# Reading a Nanobody Interface on an RsbRD N-Terminal Domain Protein

How does a small antibody domain hold a surface where greasy patches sit among acidic side chains? Nonpolar groups must cover the greasy parts, while polar or charged groups must answer the acids without being stranded. The target is a bacterial RsbT co-antagonist protein RsbRD N-terminal domain-containing protein, and the binder is a nanobody. Every structure and every effect described here is computed, and none has been confirmed by experiment.

Target sequence: MTGAGVGSAQLTGALAARKDAIVRAWLARTLETYPEGTARFLDKERDPFRNPVGQGLKEALPALFDELLGAMDPGRLAPLLDGIVRIRAVQDFSPSQAVAFVFLLKQVIRHELRRPPHPALSPSGGEDEGEGAMDLGALDGRIDEMALLAFDLFMRCREQMFTIKADEARRRTSLLERMQERS

Starting nanobody: QVQLQESGGGLVQAGGSLRLSCAASGRTSSGSIMGWFRQAPGKEREFVAAIIGDGDLTYDADSVKGRFAISRDNAKNTVYLQMNSLKPEDTAVYYCAAGRSFLKRQKPSGYAYWGQGTQVTVSS

Here is the predicted structure of the unmutated complex.
């Protein structure tokens, strides 16, 4: 097992310490892809039966962030990403629009790393070895891989929808042909 | 630590079907990518199919698309390869593999664990 699933241990520690802030910002950026009224509803409605989309995002993004810092296991990533992109596939998002939220994490991470750490959380593991720029390239590569996986999941869902619609059209045509034969 | 054991190979006439099984021992969770590769005599090991998660994504080599289907039963910790419409060109030793690299999912270098292989022979 490789211990190098993500960049240096110091970057991993800094990101883990800031997880709540990063995930909250990532959620906000993800919601910005909707009209403002819809984004407010998705953010504010806490009843999961009234707002399954918002609840799904709030559950999936923290888990995806954990995988980013951990093993990056495709089998754990796939169901989490599927829960997000499947909804976007039925909403007629383009592939790039459906998966762009993954790339937003790059800017979110960079913004949060520029902020000072919370004083009550120092000094545990509080090395300052240039965390903002160190091994960010490797982290970007992981985010890129996550986006590519999300793209394949989106396309699989979109393809399944097209197959269902084609089968329905064929059955409808066949029924009409049989009805005409009886007349 | 993962051990993989293939079964289900054998001799079959062209146009026939076989189902290969890959039993995994150890913790081969739904988190791994499971793949099938094959190697004919004198040739390099080539990609056949892969599955991610509980079937969230599957991939097939173009040469087997529409004829082979990979599937998984996590309760039995077993991966299957259903092979239909078999051709003499499908004759090879088939290997089950486990890995974690999405970008190398179609390359042998993306897989850390391999089974011993099972022979499939398709007669004309």
């Amino acid at each position: 097992m490789t211990g190098a699933g993500v960049g240096s241990a110091q970057l991993t520690g800094a990101l883990a310490a800031r997880k709540d802030a990063i995930v909250r910002a990532w959620l906000a950026r993800t919601l910005e892809t909707y009209p403002e009224g819809t984004a407010r509803f998705l953010d504010k409605e806490r009843d999961p039966f009234r707002n399954p989309v918002g609840q799904g995002l709030k559950e999936a993004l923290p888990a995806l962030f954990d995988e980013l810092l951990g093993a990056m296991d495709p089998g754990r990533l796939a169901p989490l990403l599927d829960g997000i992109v499947r909804i976007r596939a039925v909403q007629d998002f383009s592939p790039s629009q459906a998966v762009a939220f993954v790339f937003l994490l790059k800017q979110v991470i960079r913004h949060e790393l520029r902020r000072p750490p919370h004083p009550a959380l120092s000094p545990s593991g509080g090395e300052d070895e240039g965390e903002g720029a160190m091994d960010l390239g490797a982290l970007d590569g992981r985010i890129d891989e996550m986006a590519l996986l999300a793209f394949d999941l989106f396309m699989r869902c979109r393809e399944q929808m097209f197959t269902i619609k084609a089968d329905e059209a064929r059955r409808r045509t066949s029924l009409l042909e049989r009805m005409q034969e009886r007349s | 630590q993962v051990q993989l054991q293939e079964s289900g190979g054998g001799l079959v006439q062209a146009g026939g079907s076989l189902r290969l099984s890959c039993a995994a021992s150890g913790r081969t969770s739904s988190g791994s990518i499971m793949g099938w590769f094959r190697q004919a005599p004198g040739k390099e090991r080539e990609f056949v199919a892969a599955i991610i998660g509980d079937g969230d994504l599957t991939y097939d080599a173009d040469s087997v698309k529409g004829r082979f289907a990979i599937s998984r039963d996590n309760a039995k910790n077993t991966v299957y390869l259903q092979m239909n419409s078999l051709k003499p060109e499908d004759t090879a030793v088939y290997y089950c593999a486990a890995g974690r690299s999405f970008l190398k999912r179609q390359k042998p270098s993306g897989y850390a664990y391999w089974g011993q292989g099972t022979q499939v022979t398709v007669s004309s």

Numbering runs sequentially along each chain. On the target, Pro74, Ala78, Pro79, Leu148, Leu149 and Leu153 offer nonpolar surface. Around them lie the acids Asp73, Asp82, Glu145 and Asp152, with the basic Arg156 at one side. The nanobody faces this site with three loops, CDR1, CDR2 and CDR3. Each design below is compared with the current lead, which at first is the starting nanobody.

## CDR3 against Glu145 and Leu149

What follows from aspartate in place of Gly31 (CDR1), with tyrosine in place of Phe102 and phenylalanine in place of Leu103 (both CDR3)? Gly31 shares a backbone-to-backbone hydrogen bond with target Gly75. Phe102 packs on target Glu145, Leu148 and Leu149 and makes a backbone hydrogen bond to Glu145, which Leu103 also packs against.

Prediction: the design is expected to reduce affinity strongly, and the lead stays. Tyr102 gains a hydrogen bond to target Asp152 but loses its packing on Leu148, while Phe103 packs on Glu145 and Leu148. Asp31 pairs with target Arg76 yet sits close to Asp73, and repulsion between those two acids may contribute to the drop.

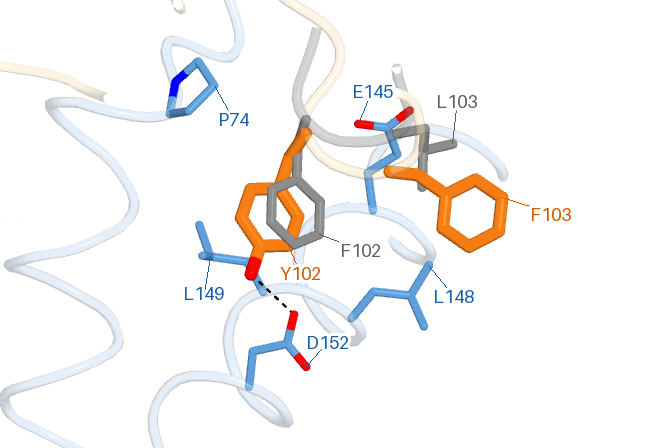
Tyrosine in place of Phe102 and phenylalanine in place of Leu103, with the old side chains in gray, the new ones in orange and target residues Pro74, Glu145, Leu148, Leu149 and Asp152 in blue. In every panel, a dashed line is a polar contact in that particular model; the text goes by what most predictions agree on, which may be fewer bonds.

## CDR2 beside Pro74 and Ala78

What do lysine in place of Ile52, tryptophan in place of Asp56 (both CDR2) and threonine in place of Phe102 do together? Ile52 packs on target Pro74, Asp56 on Ala78, and Phe102 on Glu145, Leu148 and Leu149.

Prediction: binding is greatly reduced, and the lead is kept. The model finds no reliable placement for this design, so its new contacts cannot be read. Threonine is smaller than phenylalanine and has no aromatic ring, which may leave the target's leucines poorly covered, but the three mutations cannot be separated.

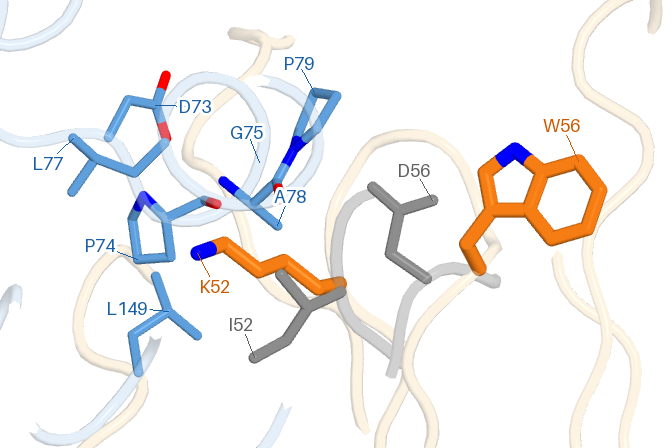
Tryptophan in place of Asp56 and lysine in place of Ile52, laid onto the earlier design's pose, near target residues Asp73, Pro74, Gly75, Leu77, Ala78, Pro79 and Leu149.

How does the interface respond to asparagine in place of Asp54 (CDR2) and lysine in place of Arg100 (CDR3)? Asp54 has no lasting contact with the target. Arg100 only grazes target residues Ala71 to Pro74.

Prediction: binding is improved, and this design becomes the current lead. The contacts do not explain why. Asn54 still touches nothing steadily, Lys100 merely brushes target Pro74, and the backbone hydrogen bonds of Gly31 and Phe102 disappear. Removing a negative charge near an acidic surface is one possible reason.

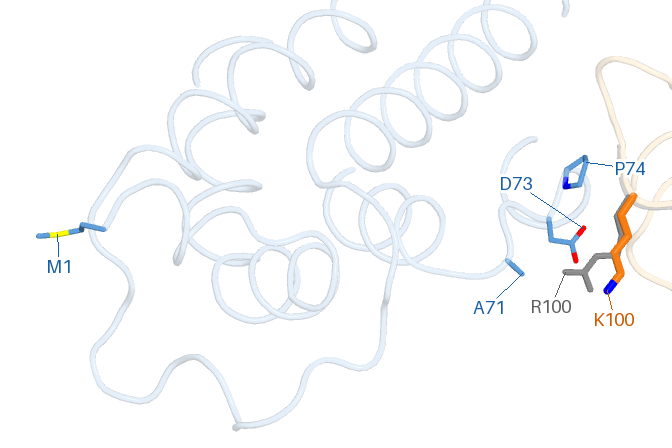
Lysine in place of Arg100, near target residues Met1, Ala71, Asp73 and Pro74.

What changes with valine in place of Ile33 (CDR1), leucine in place of Asp56 and serine in place of Gln106 (CDR3)? Ile33 packs on target Pro74 and Asp56 on Ala78, while Gln106 makes no steady contact.

Prediction: the design is expected to enhance affinity, and it takes over as the current lead. Leu56 now packs on target Ala78, Pro79 and Asp82. Val33 keeps its place on Pro74, which Phe102 also reaches, and Ser106 remains without contact. A nonpolar side chain probably suits Ala78 and Pro79 better than a charged one, though the gain belongs to all three mutations.

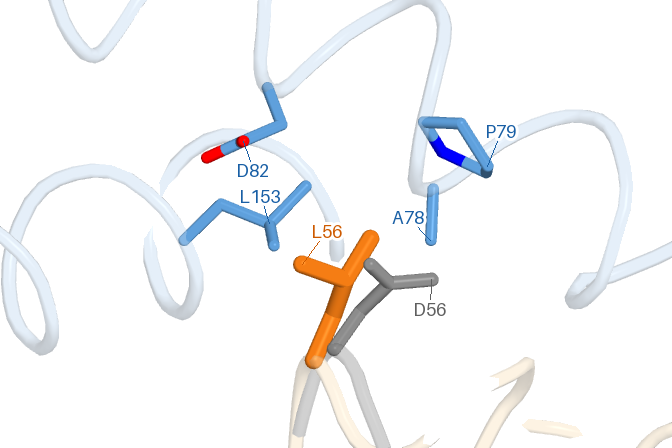
Leucine in place of Asp56, near target residues Ala78, Pro79, Asp82 and Leu153.

## Asp73 and Asp152, the acids on either side

What is the effect of methionine in place of Ser32 (CDR1), aspartate in place of Phe102 and asparagine in place of Arg105 (CDR3)? In the current lead, Ser32 hydrogen-bonds to target Asp73, Phe102 packs on Pro74, Leu148 and Leu149, and Arg105 forms a salt bridge with Asp152.

Prediction: affinity is expected to fall sharply, so the lead does not change. No trustworthy pose emerges from which to read contacts. Aspartate would bring a charge to a nonpolar patch, and uncharged asparagine cannot form a salt bridge; either could matter.

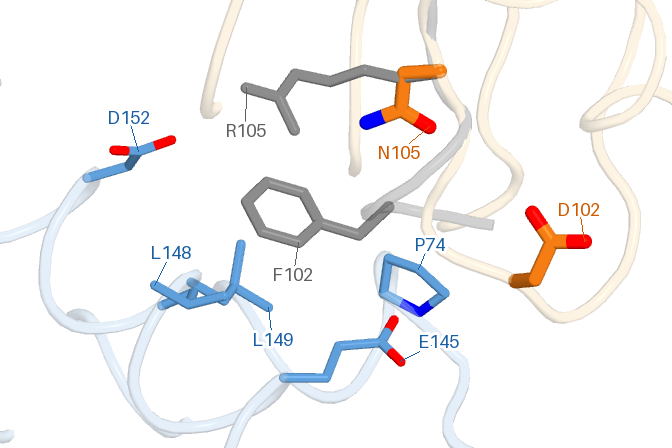
Aspartate in place of Phe102 and asparagine in place of Arg105, laid onto the earlier design's pose, near target residues Pro74, Glu145, Leu148, Leu149 and Asp152.

And lysine in place of Ser32, arginine in place of Leu103 and leucine in place of Arg105? The old residues hydrogen-bond to target Asp73, pack on Glu145 and form a salt bridge with Asp152, respectively.

Prediction: binding is much reduced, and the lead holds. Lys32 and Leu105 find no lasting partner, and Arg103 packs on target Leu148 instead of Glu145. Backbone hydrogen bonds from Gly31 to Gly75 and from Phe102 to Glu145 appear without rescuing the design. Losing the charge pairing at Asp152 is a likely part of the cost.

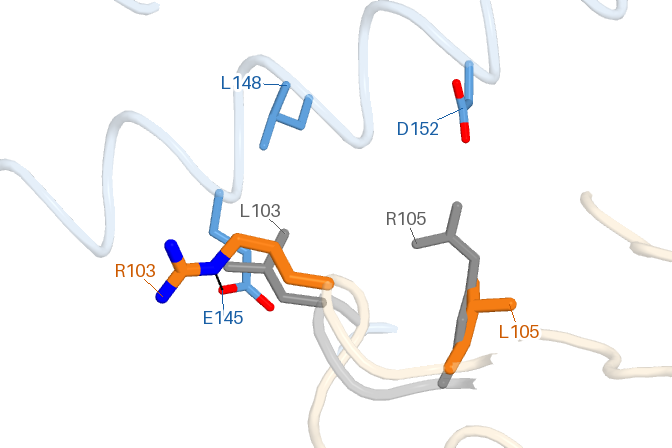
Arginine in place of Leu103 and leucine in place of Arg105, near target residues Glu145, Leu148 and Asp152.

What comes of alanine in place of Gly53 (CDR2), arginine in place of Ser101 and glutamine in place of Lys104 (both CDR3)? Gly53 lies lightly against target Gly75, and the other two old residues have no steady contact.

Prediction: binding is improved, making this the new current lead. Ala53 makes light contact with target Pro74, Gly75, Ala78 and Pro79, whereas Arg101 and Gln104 still touch nothing steadily. A small nonpolar side chain may fit this patch, but the contacts are too faint to assign the credit.

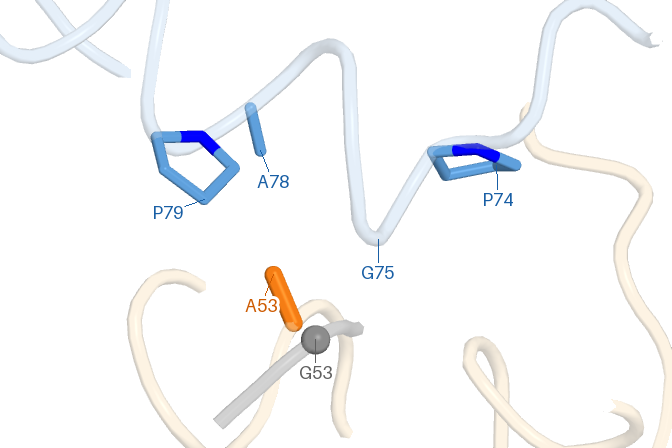
Alanine in place of Gly53, near target residues Pro74, Gly75, Ala78 and Pro79.

## CDR1 near Asp73 and Pro74

What happens with arginine in place of Ser29, leucine in place of Val33 (both CDR1) and asparagine in place of Tyr59 (CDR2)? Ser29 sits at the edge of target Asp73, Val33 packs on Pro74, and Tyr59 both packs on and hydrogen-bonds to Asp152.

Prediction: the design is expected to reduce affinity by a large margin, and the lead remains. Arg29 gains no more than a light touch on target Asp73, and Leu33 and Asn59 have no lasting contact. The loss of tyrosine's aromatic ring and hydrogen bond at Asp152 may weigh heavily, though Val33's contact is lost too.

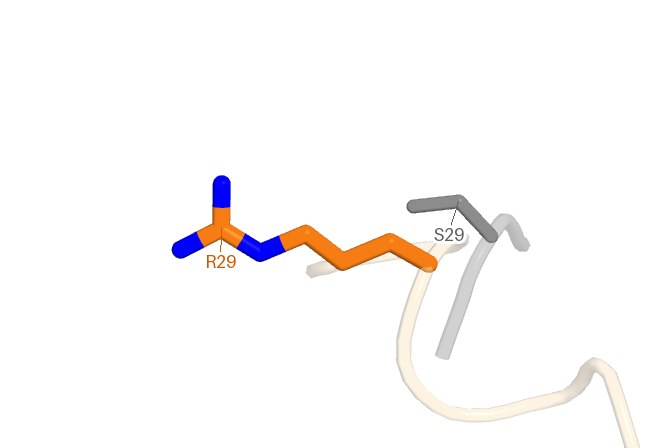
Arginine in place of Ser29, with no target residue close enough to be drawn.

How do alanine in place of Ser32, arginine in place of Lys100 and serine in place of Lys107 (CDR3) fare? In the current lead, both Ser32 and Lys100 engage target Asp73, the first by a hydrogen bond and the second by packing and a salt bridge. Lys107 has no steady contact.

Prediction: binding is reduced, and the lead is retained. Ala32 only skims target Asp73, Pro74 and Gly75, Arg100 skims Ala71 and Pro74, and Ser107 has no partner. Two polar links to Asp73 are gone, a plausible reason for the loss. Arginine carries the same charge as lysine, but here it does not restore the salt bridge.

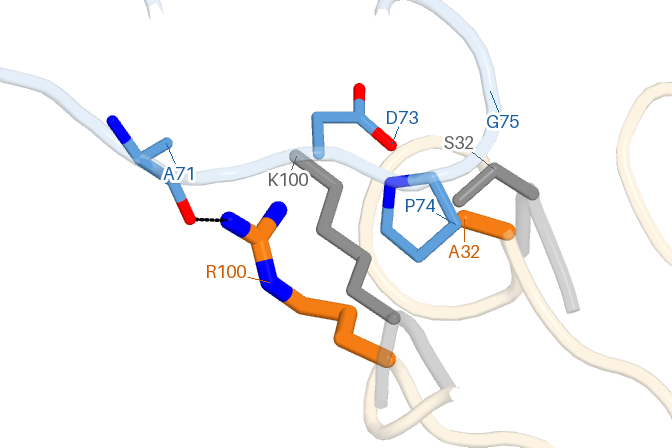
Arginine in place of Lys100 and alanine in place of Ser32, near target residues Ala71, Asp73, Pro74 and Gly75.

What do isoleucine in place of Val33, glycine in place of Lys100 and tyrosine in place of Gln104 bring? Val33 packs on target Pro74, Lys100 holds Asp73, and Gln104 is free of steady contact.

Prediction: a large drop in affinity is expected, and the lead stands. Ile33 still packs on target Pro74, but Gly100 and Tyr104 contact nothing lastingly, and Ser32 loses its hydrogen bond to Asp73. Glycine has no charge to offer that acid, which probably hurts.

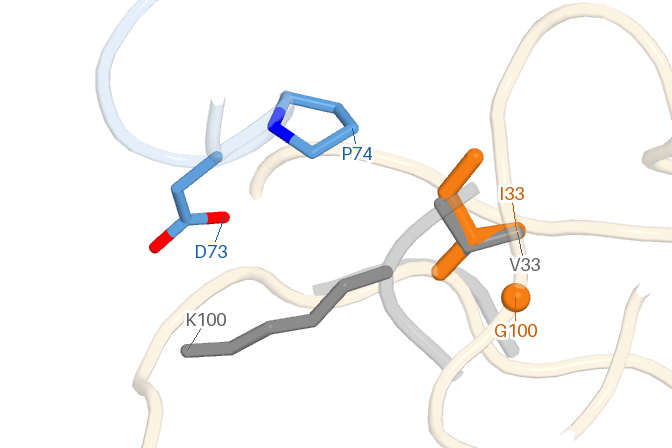
Glycine in place of Lys100 and isoleucine in place of Val33, near target residues Asp73 and Pro74.

## Position 56 between Ala78 and Arg156

What follows from tyrosine in place of Ser32, tyrosine in place of Leu56 and tryptophan in place of Leu103? Ser32 hydrogen-bonds to target Asp73, Leu56 packs on Ala78, Pro79 and Asp82, and Leu103 packs on Glu145.

Prediction: binding is reduced, and the lead keeps its place. Tyr56 actually adds contacts, with packing on target Leu153 and Arg156, a hydrogen bond to Asp82 and a backbone one to Arg156. Trp103 reaches Leu148 as well as Glu145. Tyr32, however, has no steady contact, and Val33 leaves Pro74. Those losses may outweigh the gains; the contacts alone do not settle it.

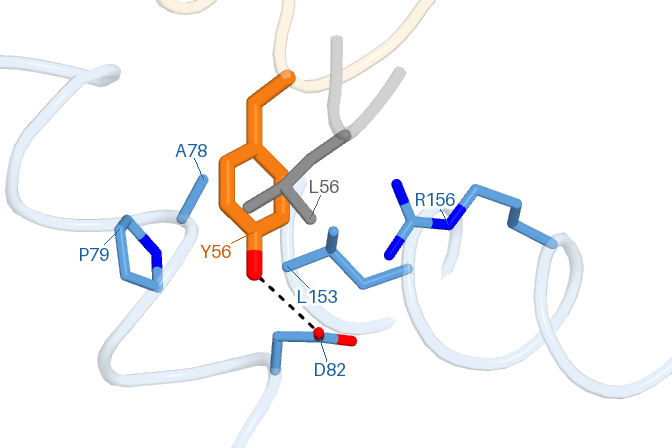
Tyrosine in place of Leu56, near target residues Ala78, Pro79, Asp82, Leu153 and Arg156.

What if the same tyrosine in place of Leu56 comes with methionine in place of Val33 and phenylalanine in place of Tyr59? The residues replaced pack on target Ala78, Pro79 and Asp82, on Pro74, and on Asp152, where Tyr59 also hydrogen-bonds.

Prediction: affinity is expected to drop steeply, leaving the lead unchanged. Tyr56 again packs broadly and makes a backbone hydrogen bond to target Arg156. Met33 loses Pro74, and Phe59 still packs on Asp152 but has no hydroxyl with which to hydrogen-bond. That missing group is a reasonable suspect.

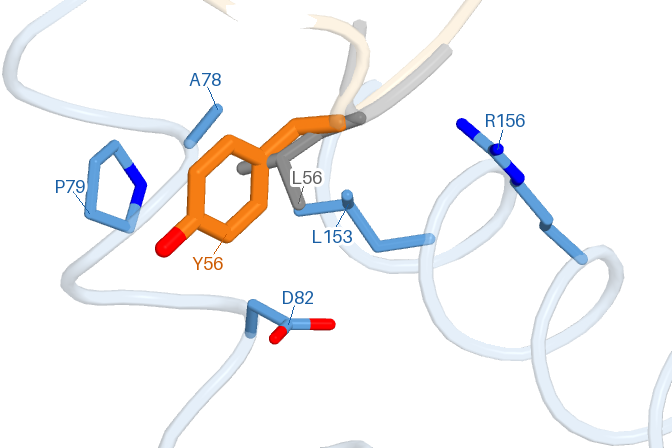
Tyrosine in place of Leu56, in the design that also changes Val33 and Tyr59, near target residues Ala78, Pro79, Asp82, Leu153 and Arg156.

## Ser32, and the side facing Asp152 and Arg156

What is the result of alanine in place of Ser32, asparagine in place of Gln104 and aspartate in place of Ala112 (CDR3)? Only Ser32 has a steady contact to lose, its hydrogen bond to target Asp73.

Prediction: binding is reduced, and the lead is not replaced. None of the three new residues contacts the target lastingly. Arg101 now packs on target Met72 but lies near Arg142, which has the same charge. Alanine's side chain cannot hydrogen-bond, so the lost link to Asp73 may explain part of the fall.

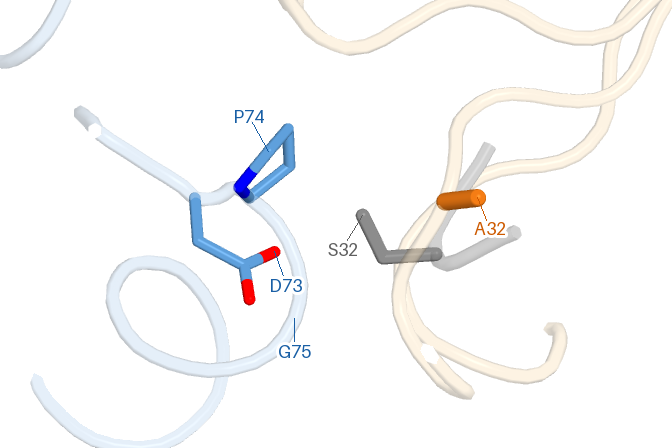
Alanine in place of Ser32, in the design that also changes Gln104 and Ala112, near target residues Asp73, Pro74 and Gly75.

What do tyrosine in place of Ser29, tyrosine in place of Thr58 (CDR2) and asparagine in place of Arg105 do? Ser29 lightly meets target Asp73, Thr58 has no steady contact, and Arg105 forms the salt bridge with Asp152.

Prediction: the design is expected to reduce affinity strongly, and the lead persists. None of the new residues finds a lasting contact, and Leu57 no longer packs on target Arg156. The missing positive charge opposite Asp152 is the likeliest cause the contacts offer.

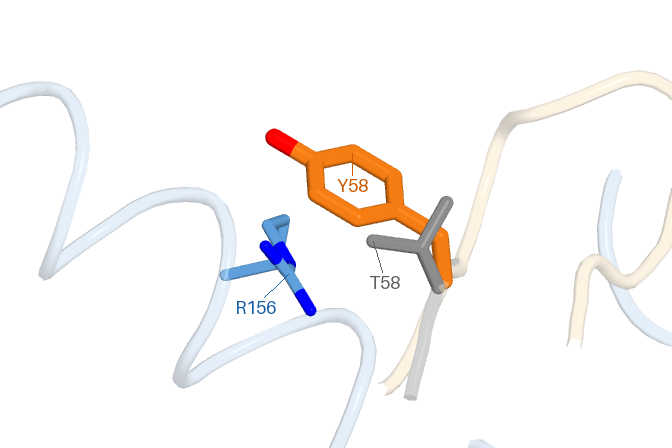
Tyrosine in place of Thr58, near target residue Arg156.

What remains when alanine in place of Ser32 and asparagine in place of Gln104 come without any change at Ala112? As before, Ser32 hydrogen-bonds to target Asp73 and Gln104 has no steady contact.

Prediction: binding is still reduced, and the lead survives. The drop therefore does not depend on aspartate at position 112. Ala32 and Asn104 lack steady contacts, and Val33 gives up target Pro74 while Ile52 packs there instead. Losing the serine's hydrogen bond is the simpler explanation, though position 104 is not tested alone.

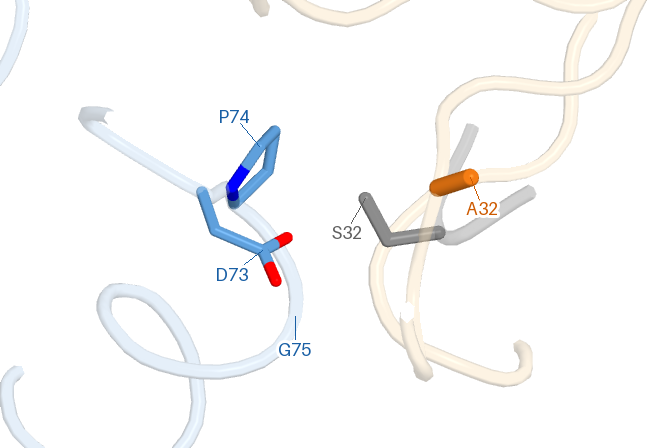
Alanine in place of Ser32, in the design that also changes only Gln104, near target residues Asp73, Pro74 and Gly75.

How do leucine in place of Ser29, glycine in place of Ile52 and phenylalanine in place of Tyr59 behave together? Ser29 and Ile52 lie lightly against target Asp73 and Pro74, and Tyr59 packs on and hydrogen-bonds to Asp152.

Prediction: binding is severely reduced, and the lead carries on. The model gives no dependable pose. Glycine removes the nonpolar side chain near Pro74, and phenylalanine removes a hydroxyl near Asp152; both may contribute.

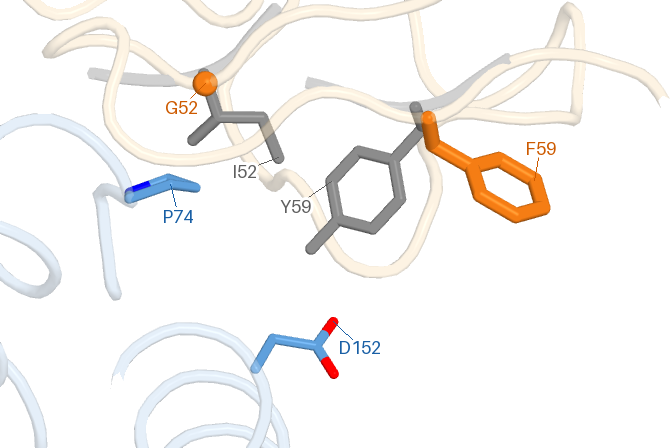
Phenylalanine in place of Tyr59 and glycine in place of Ile52, laid onto the earlier design's pose, near target residues Pro74 and Asp152.

## CDR2 and CDR3 changed together

What do glutamine in place of Leu56, serine in place of Lys100 and alanine in place of Leu103 lead to? Leu56 packs on target Ala78, Pro79 and Asp82, Lys100 pairs with Asp73, and Leu103 packs on Glu145.

Prediction: a severe loss of affinity is expected, and the lead stays put. Again the placement is too uncertain to read. Serine has no charge for Asp73 and glutamine is more polar than leucine, so either change may weaken the fit.

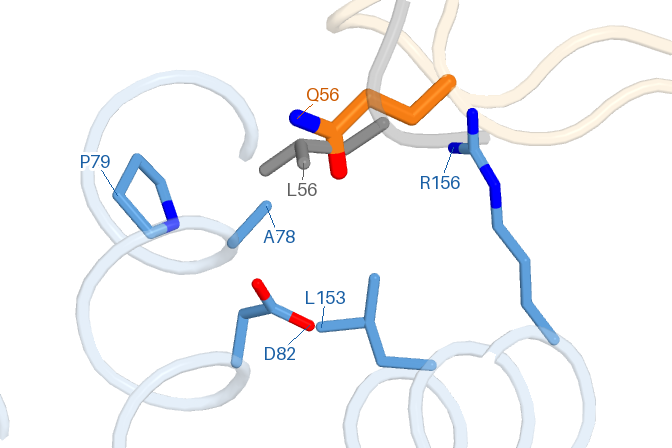
Glutamine in place of Leu56, near target residues Ala78, Pro79, Asp82, Leu153 and Arg156.

And isoleucine in place of Ala53, glycine in place of Leu56 and alanine in place of Leu103? Ala53 lightly touches target Pro74, Gly75, Ala78 and Pro79; the two leucines pack as described above.

Prediction: binding is greatly reduced, and the lead is unchanged. Ile53 only brushes target Gly75. Gly56 and Ala103 are left with backbone hydrogen bonds, to Arg156 and Glu145. Shedding the leucines' nonpolar bulk probably costs more than those bonds return.

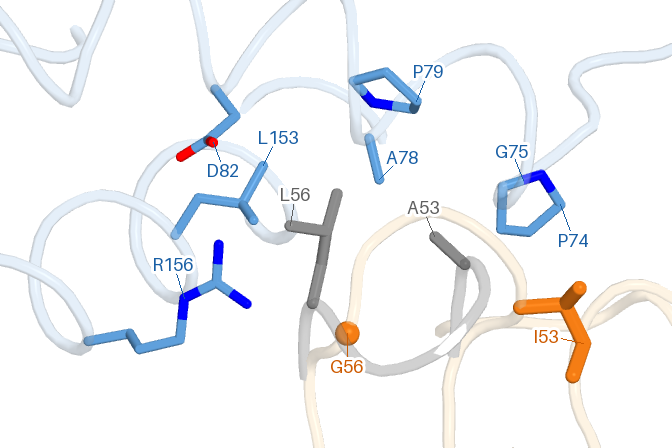
Glycine in place of Leu56 and isoleucine in place of Ala53, near target residues Pro74, Gly75, Ala78, Pro79, Asp82, Leu153 and Arg156.

## The whole interface

Which design finishes best? It is the one that introduced Ala53, Arg101 and Gln104, on top of Asn54, Lys100, Val33, Leu56 and Ser106. Its predicted binding is far better than that of the starting nanobody, and its modelled interface is confident.

Final nanobody: QVQLQESGGGLVQAGGSLRLSCAASGRTSSGSVMGWFRQAPGKEREFVAAIIANGLLTYDADSVKGRFAISRDNAKNTVYLQMNSLKPEDTAVYYCAAGKRFLQRSKPSGYAYWGQGTQVTVSS

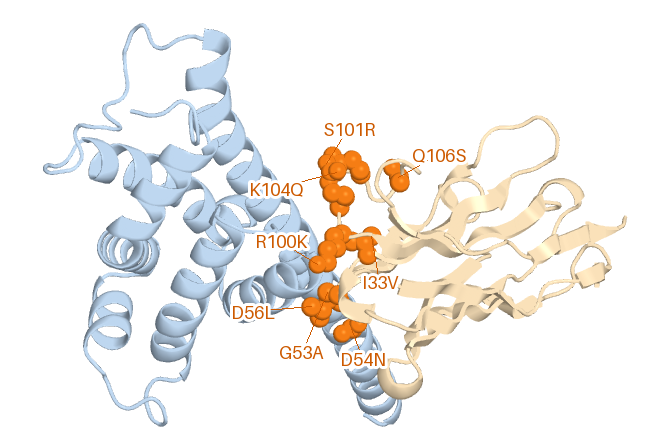
The whole final complex, with the target in pale blue, the binder in pale orange and the side chains that differ from the start as orange spheres.

## What this target wants from a binder

Which positions carry the interface? The predictions favor a nonpolar center with polar or charged contacts to the acids around it. Phe102 covers target Pro74, Leu148 and Leu149, and every replacement tried there, tyrosine, threonine or aspartate, belongs to a design with a large predicted loss. Leucine at 56 suits Ala78 and Pro79: it arrives in an improved design, while tyrosine, glutamine and glycine appear only in weaker ones. Val33 on Pro74 and Leu103 on Glu145 also look worth keeping, with less certainty, because their replacements never come alone. Leu57, never changed, packs on Asp152, Leu153 and Arg156.

What should meet the acids? Arg105 and Tyr59 both engage target Asp152, and each replacement at either position accompanies a large predicted loss. Asp73 is served by Ser32 and Lys100. Swapping the serine never helps, and arginine, glycine or serine in place of the lysine comes with weaker predicted binding.

What is best avoided? The predictions speak against placing acids close to the target's own, against polar or charged groups over its leucines, and against removing the partners of Asp73 and Asp152. They also warn that extra contacts, like those of Tyr56, do not guarantee a better design. Since nearly all these mutations were tested in groups, each lesson is a well-founded guess, best checked one mutation at a time.